# A minibinder against a putative pterin-4-alpha-carbinolamine dehydratase

The target was a putative pterin-4-alpha-carbinolamine dehydratase from Chloroflexota, and the sequence used may be one domain of the protein. Its binding site was a mostly helical surface of aromatic and aliphatic side chains, with some polar groups and adjoining loops.

Target sequence: MPAELVKLADEEVQAHLKRLPHWEIDNGMLQRRFTLPSFPSTMFFACAVAHVAEVGQHHPDLNISYNNIAVRFVTHTAGGITVKDFEMAQKVDELWNTFD

Starting design, a 77-residue minibinder: MSYLERLQQRALKVANRYKKEIKRLLKMPRSKKVMKKIYKIFGKIFKQVSKIIANASLKTLAKVIIYLLDKFKHLNQ

Computed backbone of the complex, before any changes:
Amino acid sequence: MPAELVKLADEEVQAHLKRLPHWEIDNGMLQRRFTLPSFPSTMFFACAVAHVAEVGQHHPDLNISYNNIAVRFVTHTAGGITVKDFEMAQKVDELWNTFD
Amino acid sequence: MSYLERLQQRALKVANRYKKEIKRLLKMPRSKKVMKKIYKIFGKIFKQVSKIIANASLKTLAKVIIYLLDKFKHLNQ
Repeated sequence: MPAELVKLADEEVQAHLKRLPHWEIDNGMLQRRFTLPSFPSTMFFACAVAHVAEVGQHHPDLNISYNNIAVRFVTHTAGGITVKDFEMAQKVDELWNTFD
Repeated sequence: MSYLERLQQRALKVANRYKKEIKRLLKMPRSKKVMKKIYKIFGKIFKQVSKIIANASLKTLAKVIIYLLDKFKHLNQ
């Protein structure tokens, strides 16, 4: 099985987080919050994230509130955070950096 | 017209189908019913634009979405 199906140890999680400084562990999930200038822009960003998730076949929880969106990854079948969660988080960051 | 410009125009055509309805809904008081309609519209946009984007790069995806945002930036005004 690919390493991405295996729950990462805490030290491995921290090592990956060093490369993703805007992401945090919240309630066992890999999370980043984004603030956008308007609700329509938040919705378009959510659609872009959904597309990335569909291509990667690994879907986040999305929490949309006004001009804020929280993107949360976890691998339920592994019971925790895997390399796949970090891979997807990196893709979301790449998307966001183009928005910026 | 370039490949990117072609994708942008195709995506804009999709989003424009819903522009007036999105604008109308955004002017209404927020309620579960109004928000459900907005989410459903963006779900339709997502499905159609995703087919247009297909396996294009993340940079291309972002540029298409930024283009749509620019065309929609005045919805709240």

All structures, and the direction of every change in binding, were computed predictions that no measurement confirmed. Each variant was made from the incumbent, meaning the best design so far, and compared with it. Substitutions always refer to the binder.

## Helix 3 and the contacts around helix 1

The predicted effect of I66F, in binder helix 3, was neutral. The starting design could not be placed on the target with confidence, and exchanging isoleucine for a larger, aromatic side chain did not alter that. With no reliable contacts to compare, the start remained the incumbent.

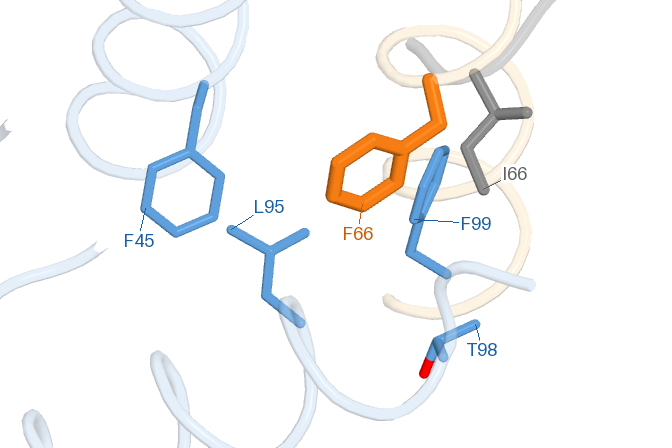
I66F near target F45, L95, T98 and F99, with the old side chain in gray, the new one in orange and target residues in blue. These views use one predicted model apiece and draw its polar contacts as dashes; the text follows the consensus of the predictions, so the two can differ.

At the same position, I66K had a large positive predicted effect. The binder now took up a well-defined position, with K66 lying against target F99. Lysine can rest its hydrocarbon stem on a ring while keeping its charge in water, which may have suited a partly exposed spot better than either isoleucine or phenylalanine. This variant became the incumbent.

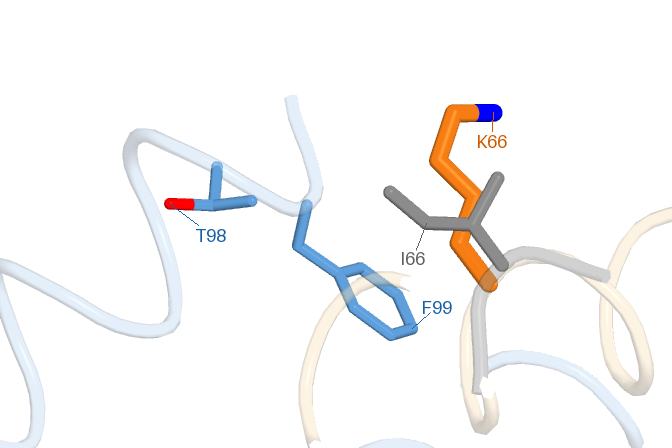
I66K with target T98 and F99.

L26F in helix 1, combined with R30P in the following loop, was strongly negative in the prediction. Binder L26 had rested on target F39 and P40, and binder R30 on target Y66, but the variant had no dependable placement. The ring may have been too bulky, or proline may have distorted the loop; the pair did not separate these possibilities.

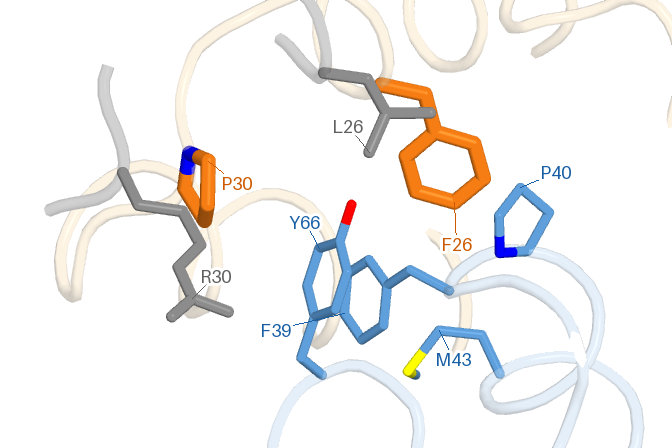
L26F and R30P with target F39, P40, M43 and Y66.

For A62V, in helix 3, the predicted effect was negative. Valine met target T98, as alanine had. New hydrogen bonds ran from binder Y39 to the backbone of target I64, and from binder K66 to that of target T98 and F99. However, binder L58, L61 and I65 lost contact with target K91, L95 and A48, respectively. The branched side chain may have nudged the helix, costing more in packing than the hydrogen bonds returned.

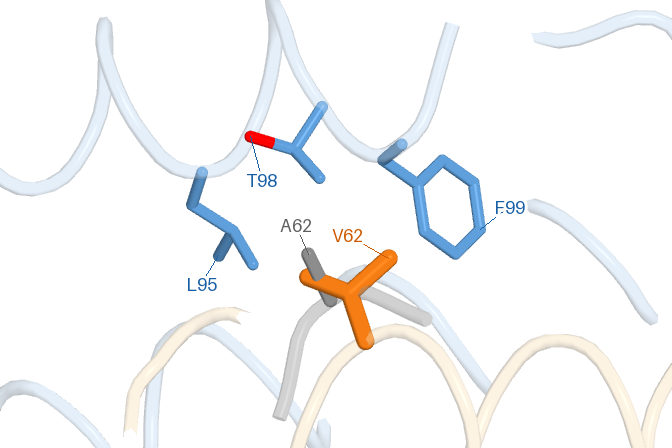
A62V with target L95, T98 and F99.

I65K, a turn further along helix 3, produced a large negative predicted effect. The isoleucine had sat against target F44, A48 and F99, and with lysine there the binder's position became uncertain. Burying a charge in this nonpolar patch was probably costly, even though lysine had been favored at the very next position.

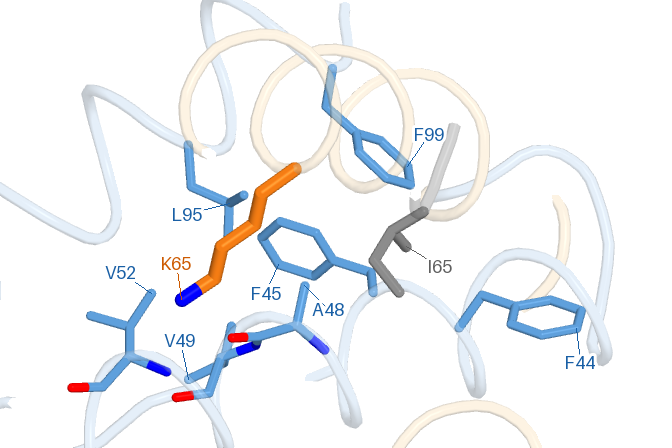
I65K, with the variant overlaid on the earlier design's pose, near target F44, F45, A48, V52, L95 and F99.

## Helices 2 and 3 and the edges of the site

I38L, in helix 2, had a strongly positive predicted effect and was carried forward. Both isomers touched target F39, so the contact changes lay elsewhere. Binder F42 left target C47 and gained target F39 and P40, the backbone of binder K73 formed a hydrogen bond to target S38, and binder L61 lost target L95. Moving the side chain's branch point may have let helix 2 settle more snugly around target F39.

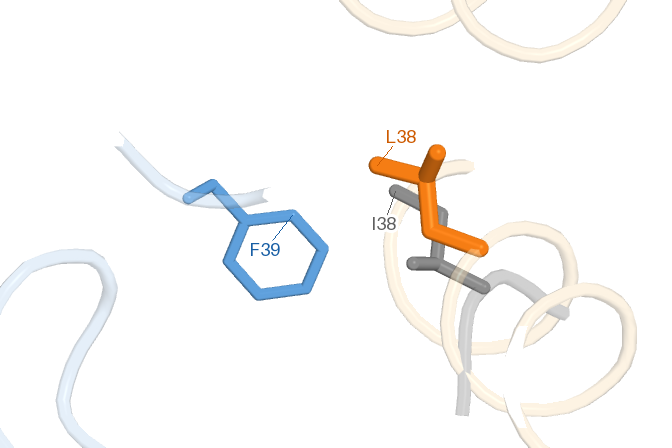
I38L beside target F39.

Together, L61K and L69G in helix 3 gave a negative predicted effect. Binder K61 kept the leucine's contact with target H51 and added a hydrogen bond to it. Binder L69 had covered target S41 and F99, whereas glycine only grazed target S41 and F44, and the bond from binder K73 to target S38 disappeared. Glycine removes packing surface and tends to destabilize helices, making it the likelier cause, although it was not tested alone.

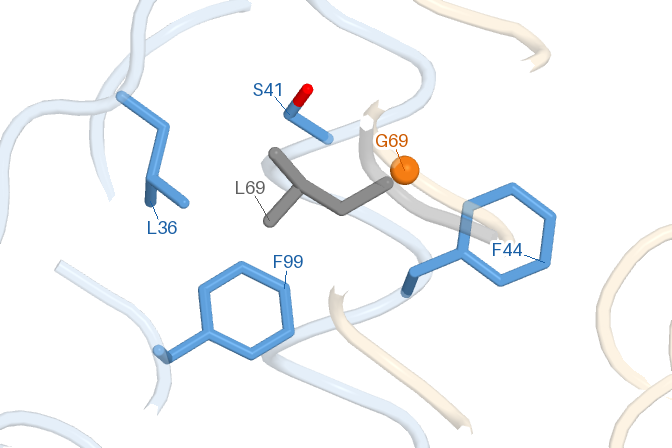
L69G with target L36, S41, F44 and F99.

When L61K was paired with N76D, in the binder's C-terminal loop, the predicted effect was positive, and both entered the incumbent. Lysine lay against target H51, as leucine had. The aspartate brushed target P37 and S38, where the asparagine had made no lasting contact. Binder I45 gained target F44, binder F46 moved from target A50 and H51 to M43 and F44, and binder L58 lost target E94. Closer packing around target F44 may have helped, but neither substitution could be credited separately.

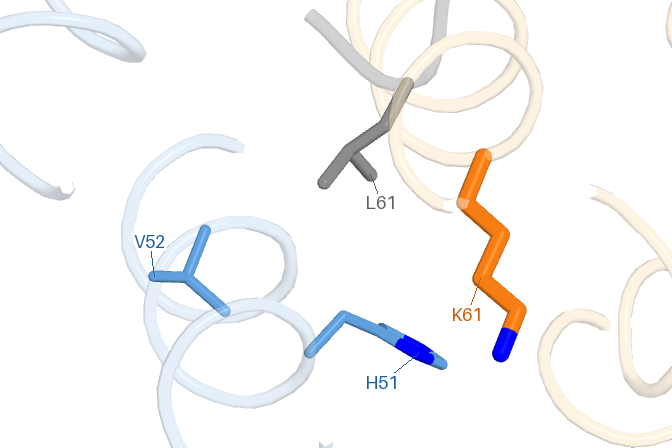
L61K with target H51 and V52.

E21K, in helix 1, made no appreciable predicted difference and was not kept. Neither glutamate nor lysine engaged the target consistently, which probably explained why the charge could be reversed.

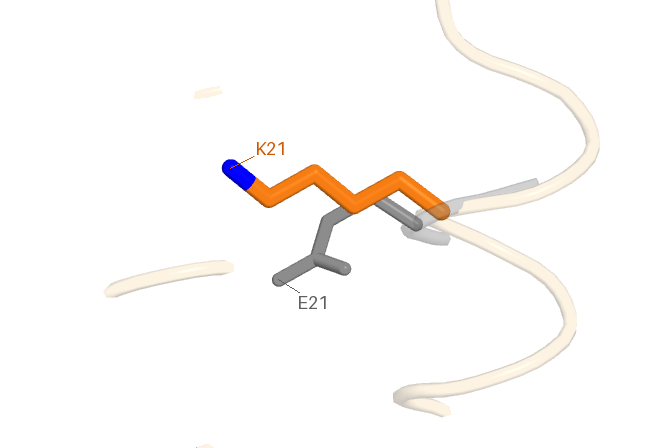
E21K, with no target residue near enough to be drawn.

The two loop substitutions R30A and D76V had a large negative predicted effect. Alanine gave up the arginine's packing against target Y66, and valine lost the aspartate's faint contact with target P37 and S38. Arginine's long, flat-ended side chain suits a tyrosine ring, so its removal was a plausible cause, but position 30 had again been changed only as part of a pair.

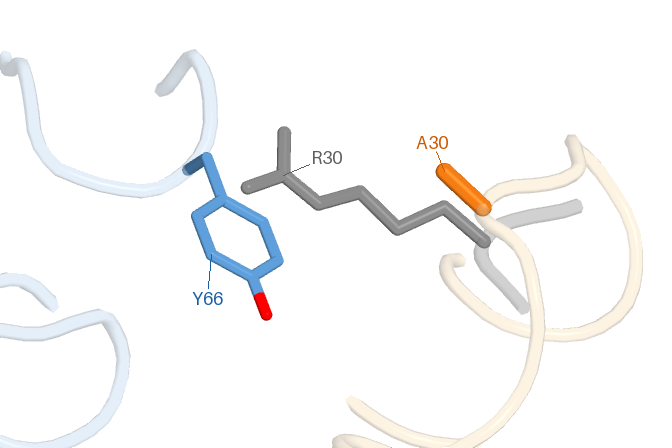
R30A beside target Y66.

## The target helix from M43 to H51

The predicted effect of F46W, in helix 2, was strongly negative. Phenylalanine had contacted target M43, F44 and C47, while tryptophan lay over C47 and H51. Binder S50 lost its hydrogen bond to target H51, binder L58 lost its packing there, and binder M35 parted from target Y66. A new hydrogen bond from binder K61 to target H51 and a contact from binder A62 to target T98 did not compensate. The larger ring probably disturbed the seating of the helix.

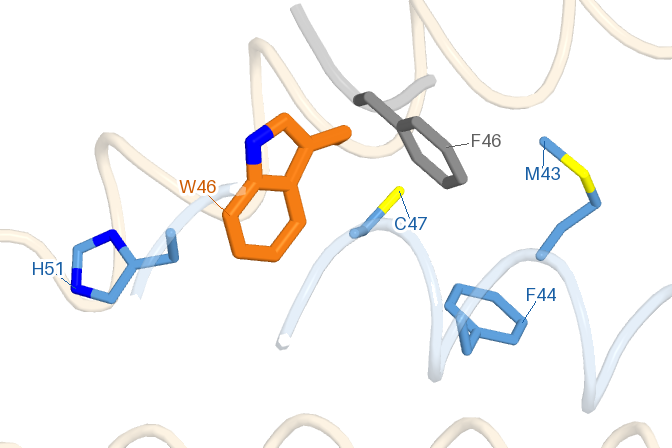
F46W with target M43, F44, C47 and H51.

F46I, accompanied by L75S in the C-terminal loop, was predicted to be neutral, and the incumbent stayed. Isoleucine retained target M43 and C47 but not F44, and serine skimmed target P40, where leucine had lacked a stable partner. Binder K66 and L69 gained target T98 and F45, respectively, while binder L26 lost target F39. In this pairing at least, position 46 seemed to accept a smaller hydrophobic residue.

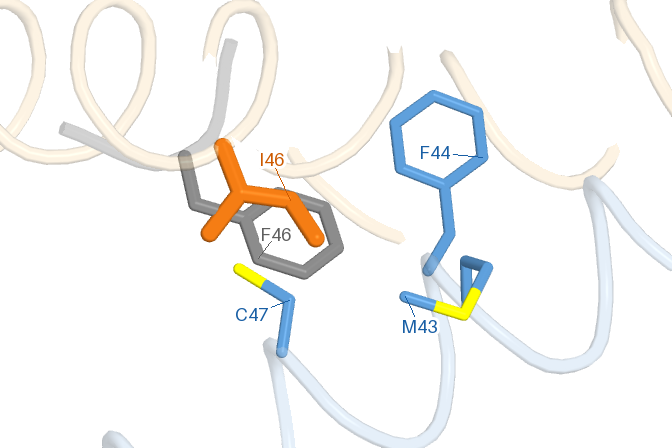
F46I with target M43, F44 and C47.

Next to it in helix 2, I45Y had a negative predicted effect. Tyrosine kept the isoleucine's contact with target F44 and also reached target C47. Meanwhile binder F46 shifted from target M43 and F44 to A50 and H51, and binder L58 exchanged target H51 for K91. The added ring may have won its contact by displacing its neighbor.

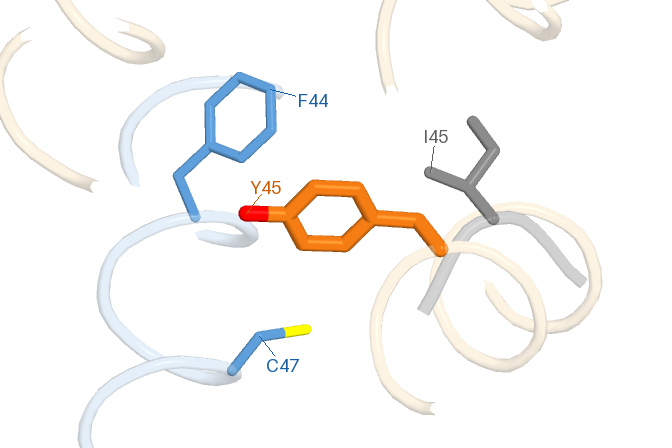
I45Y with target F44 and C47.

Combining A62V and I65Y in helix 3 left predicted binding essentially unchanged, and neither was adopted. Valine pressed against target L95 and F99, which alanine had hardly reached, and tyrosine matched the isoleucine's contacts with target F44, C47, A48 and H51. Binder F46 again moved from target M43 and F44 to A50 and H51, and binder I53 lost target H51. Position 65 appeared to have room for an uncharged ring, though opposing effects of the two substitutions could have cancelled.

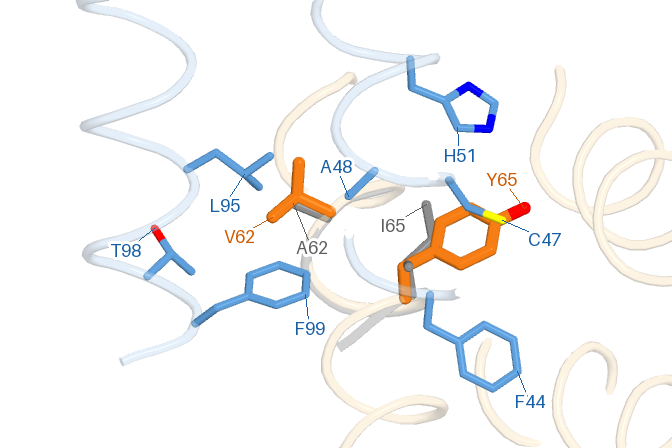
I65Y and A62V with target F44, C47, A48, H51, L95, T98 and F99.

## The patch around target S38, F39 and P40

L26I, in helix 1, carried a large negative predicted effect. Leucine had fitted against target F39 and P40, whereas isoleucine made only glancing contact with them and with target Y66. Binder F42, I45 and F46 lost target F39, F44 and M43, respectively, although binder F46 gained target A50 and H51 and binder L58 gained target E94. Branching nearer the backbone apparently spoiled the local fit, with consequences along helix 2.

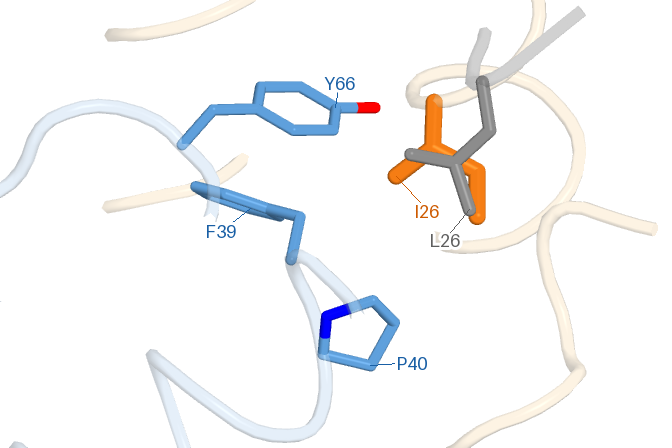
L26I with target F39, P40 and Y66.

With F42A, in helix 2, the predicted effect was strongly negative. The phenylalanine had spanned target F39, P40, M43 and F44, and without it the complex could no longer be modelled reliably. A methyl group presumably left too much of this hydrophobic patch uncovered.

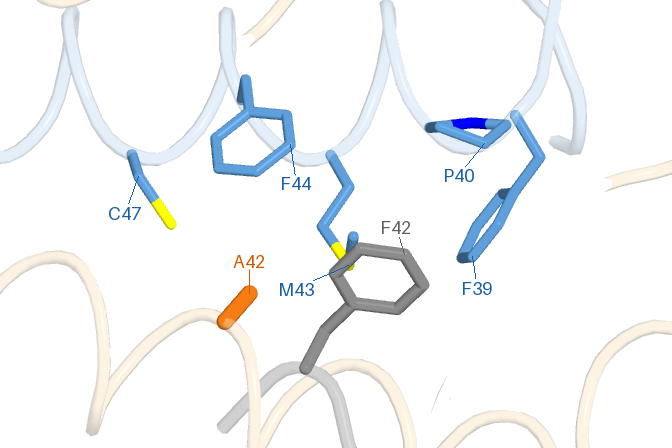
F42A with target F39, P40, M43, F44 and C47.

K73N, near the end of helix 3, was negative in the prediction. Asparagine preserved the backbone hydrogen bond to target S38 and added one through its side chain, so the local contacts did not explain the result. Further away, binder I45 lost target F44, binder F46 slid from target M43 and F44 to A50 and H51, and binder L58 gained target K91. That rearrangement may have contributed, but the same movement of binder F46 had also occurred in a neutral variant.

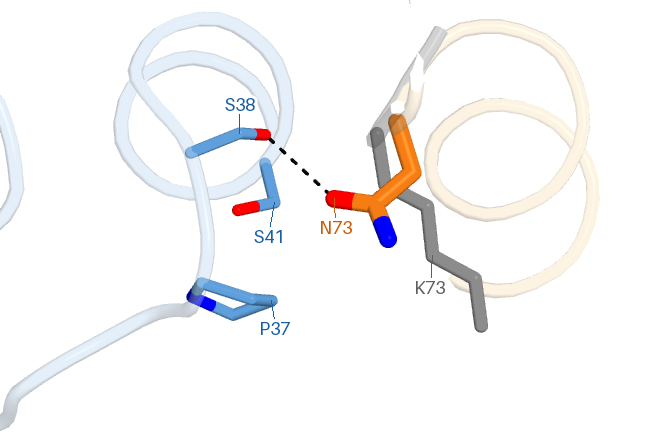
K73N with target P37, S38 and S41.

The helix 1 substitution L26Y had a large negative predicted effect. Tyrosine contacted target F39 and P40 just as leucine had, so the contacts offered no explanation. Taken with L26I and the pair containing L26F, the result suggested that this position depended on leucine's particular shape.

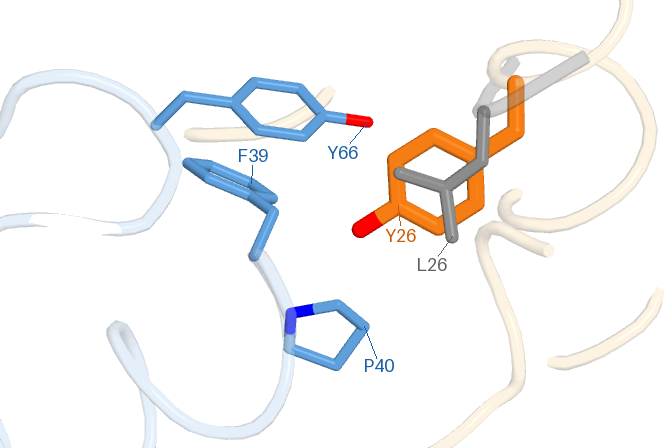
L26Y with target F39, P40 and Y66.

## The whole interface

The best design overall carried I38L, L61K, I66K and N76D. Their combined predicted effect relative to the start was large and positive, and the interface was modelled with confidence.

Final sequence: MSYLERLQQRALKVANRYKKEIKRLLKMPRSKKVMKKLYKIFGKIFKQVSKIIANASLKTKAKVIKYLLDKFKHLDQ

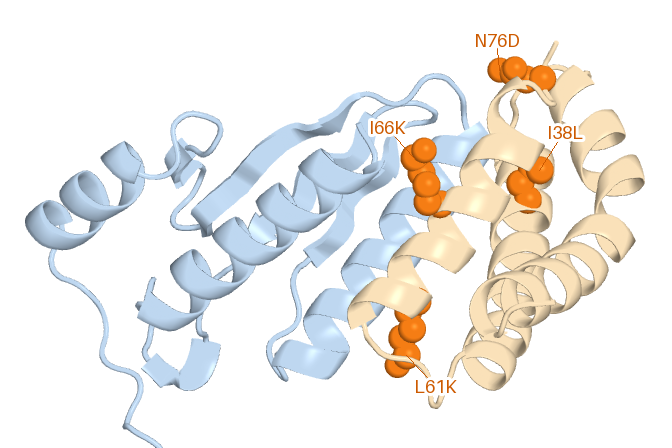
The whole final complex, with the target in pale blue, the binder in pale orange and the side chains that differ from the start as orange spheres.

The predictions favored a closely fitted hydrophobic cover over target F39, P40, M43 and F44. On the binder, this meant phenylalanine at 42, leucine in preference to isoleucine at 26 and 38, isoleucine at 45, and a hydrophobic residue no larger than phenylalanine at 46. Binder M35, Y39, L68 and F72 completed the cover. Helix 3 did best with an uncharged, bulky residue at 65, lysine at 66 against target F99, and probably a full side chain such as leucine at 69. Around this core, binder S50, I53, L58 and K61 surrounded target H51, binder R30 lay on target Y66, and the backbone of binder K73 bonded to target S38.

The predictions disfavored a charge at binder position 65, truncation at 42, tryptophan at 46, and tyrosine at 26 or 45. Asparagine at 73 and valine alone at 62 were also unfavorable, as were paired substitutions that removed binder R30 or put glycine at 69. Extra hydrogen bonds repeatedly appeared in variants with weaker predicted binding, so the predictions favored preserving the nonpolar fit over adding polar contacts.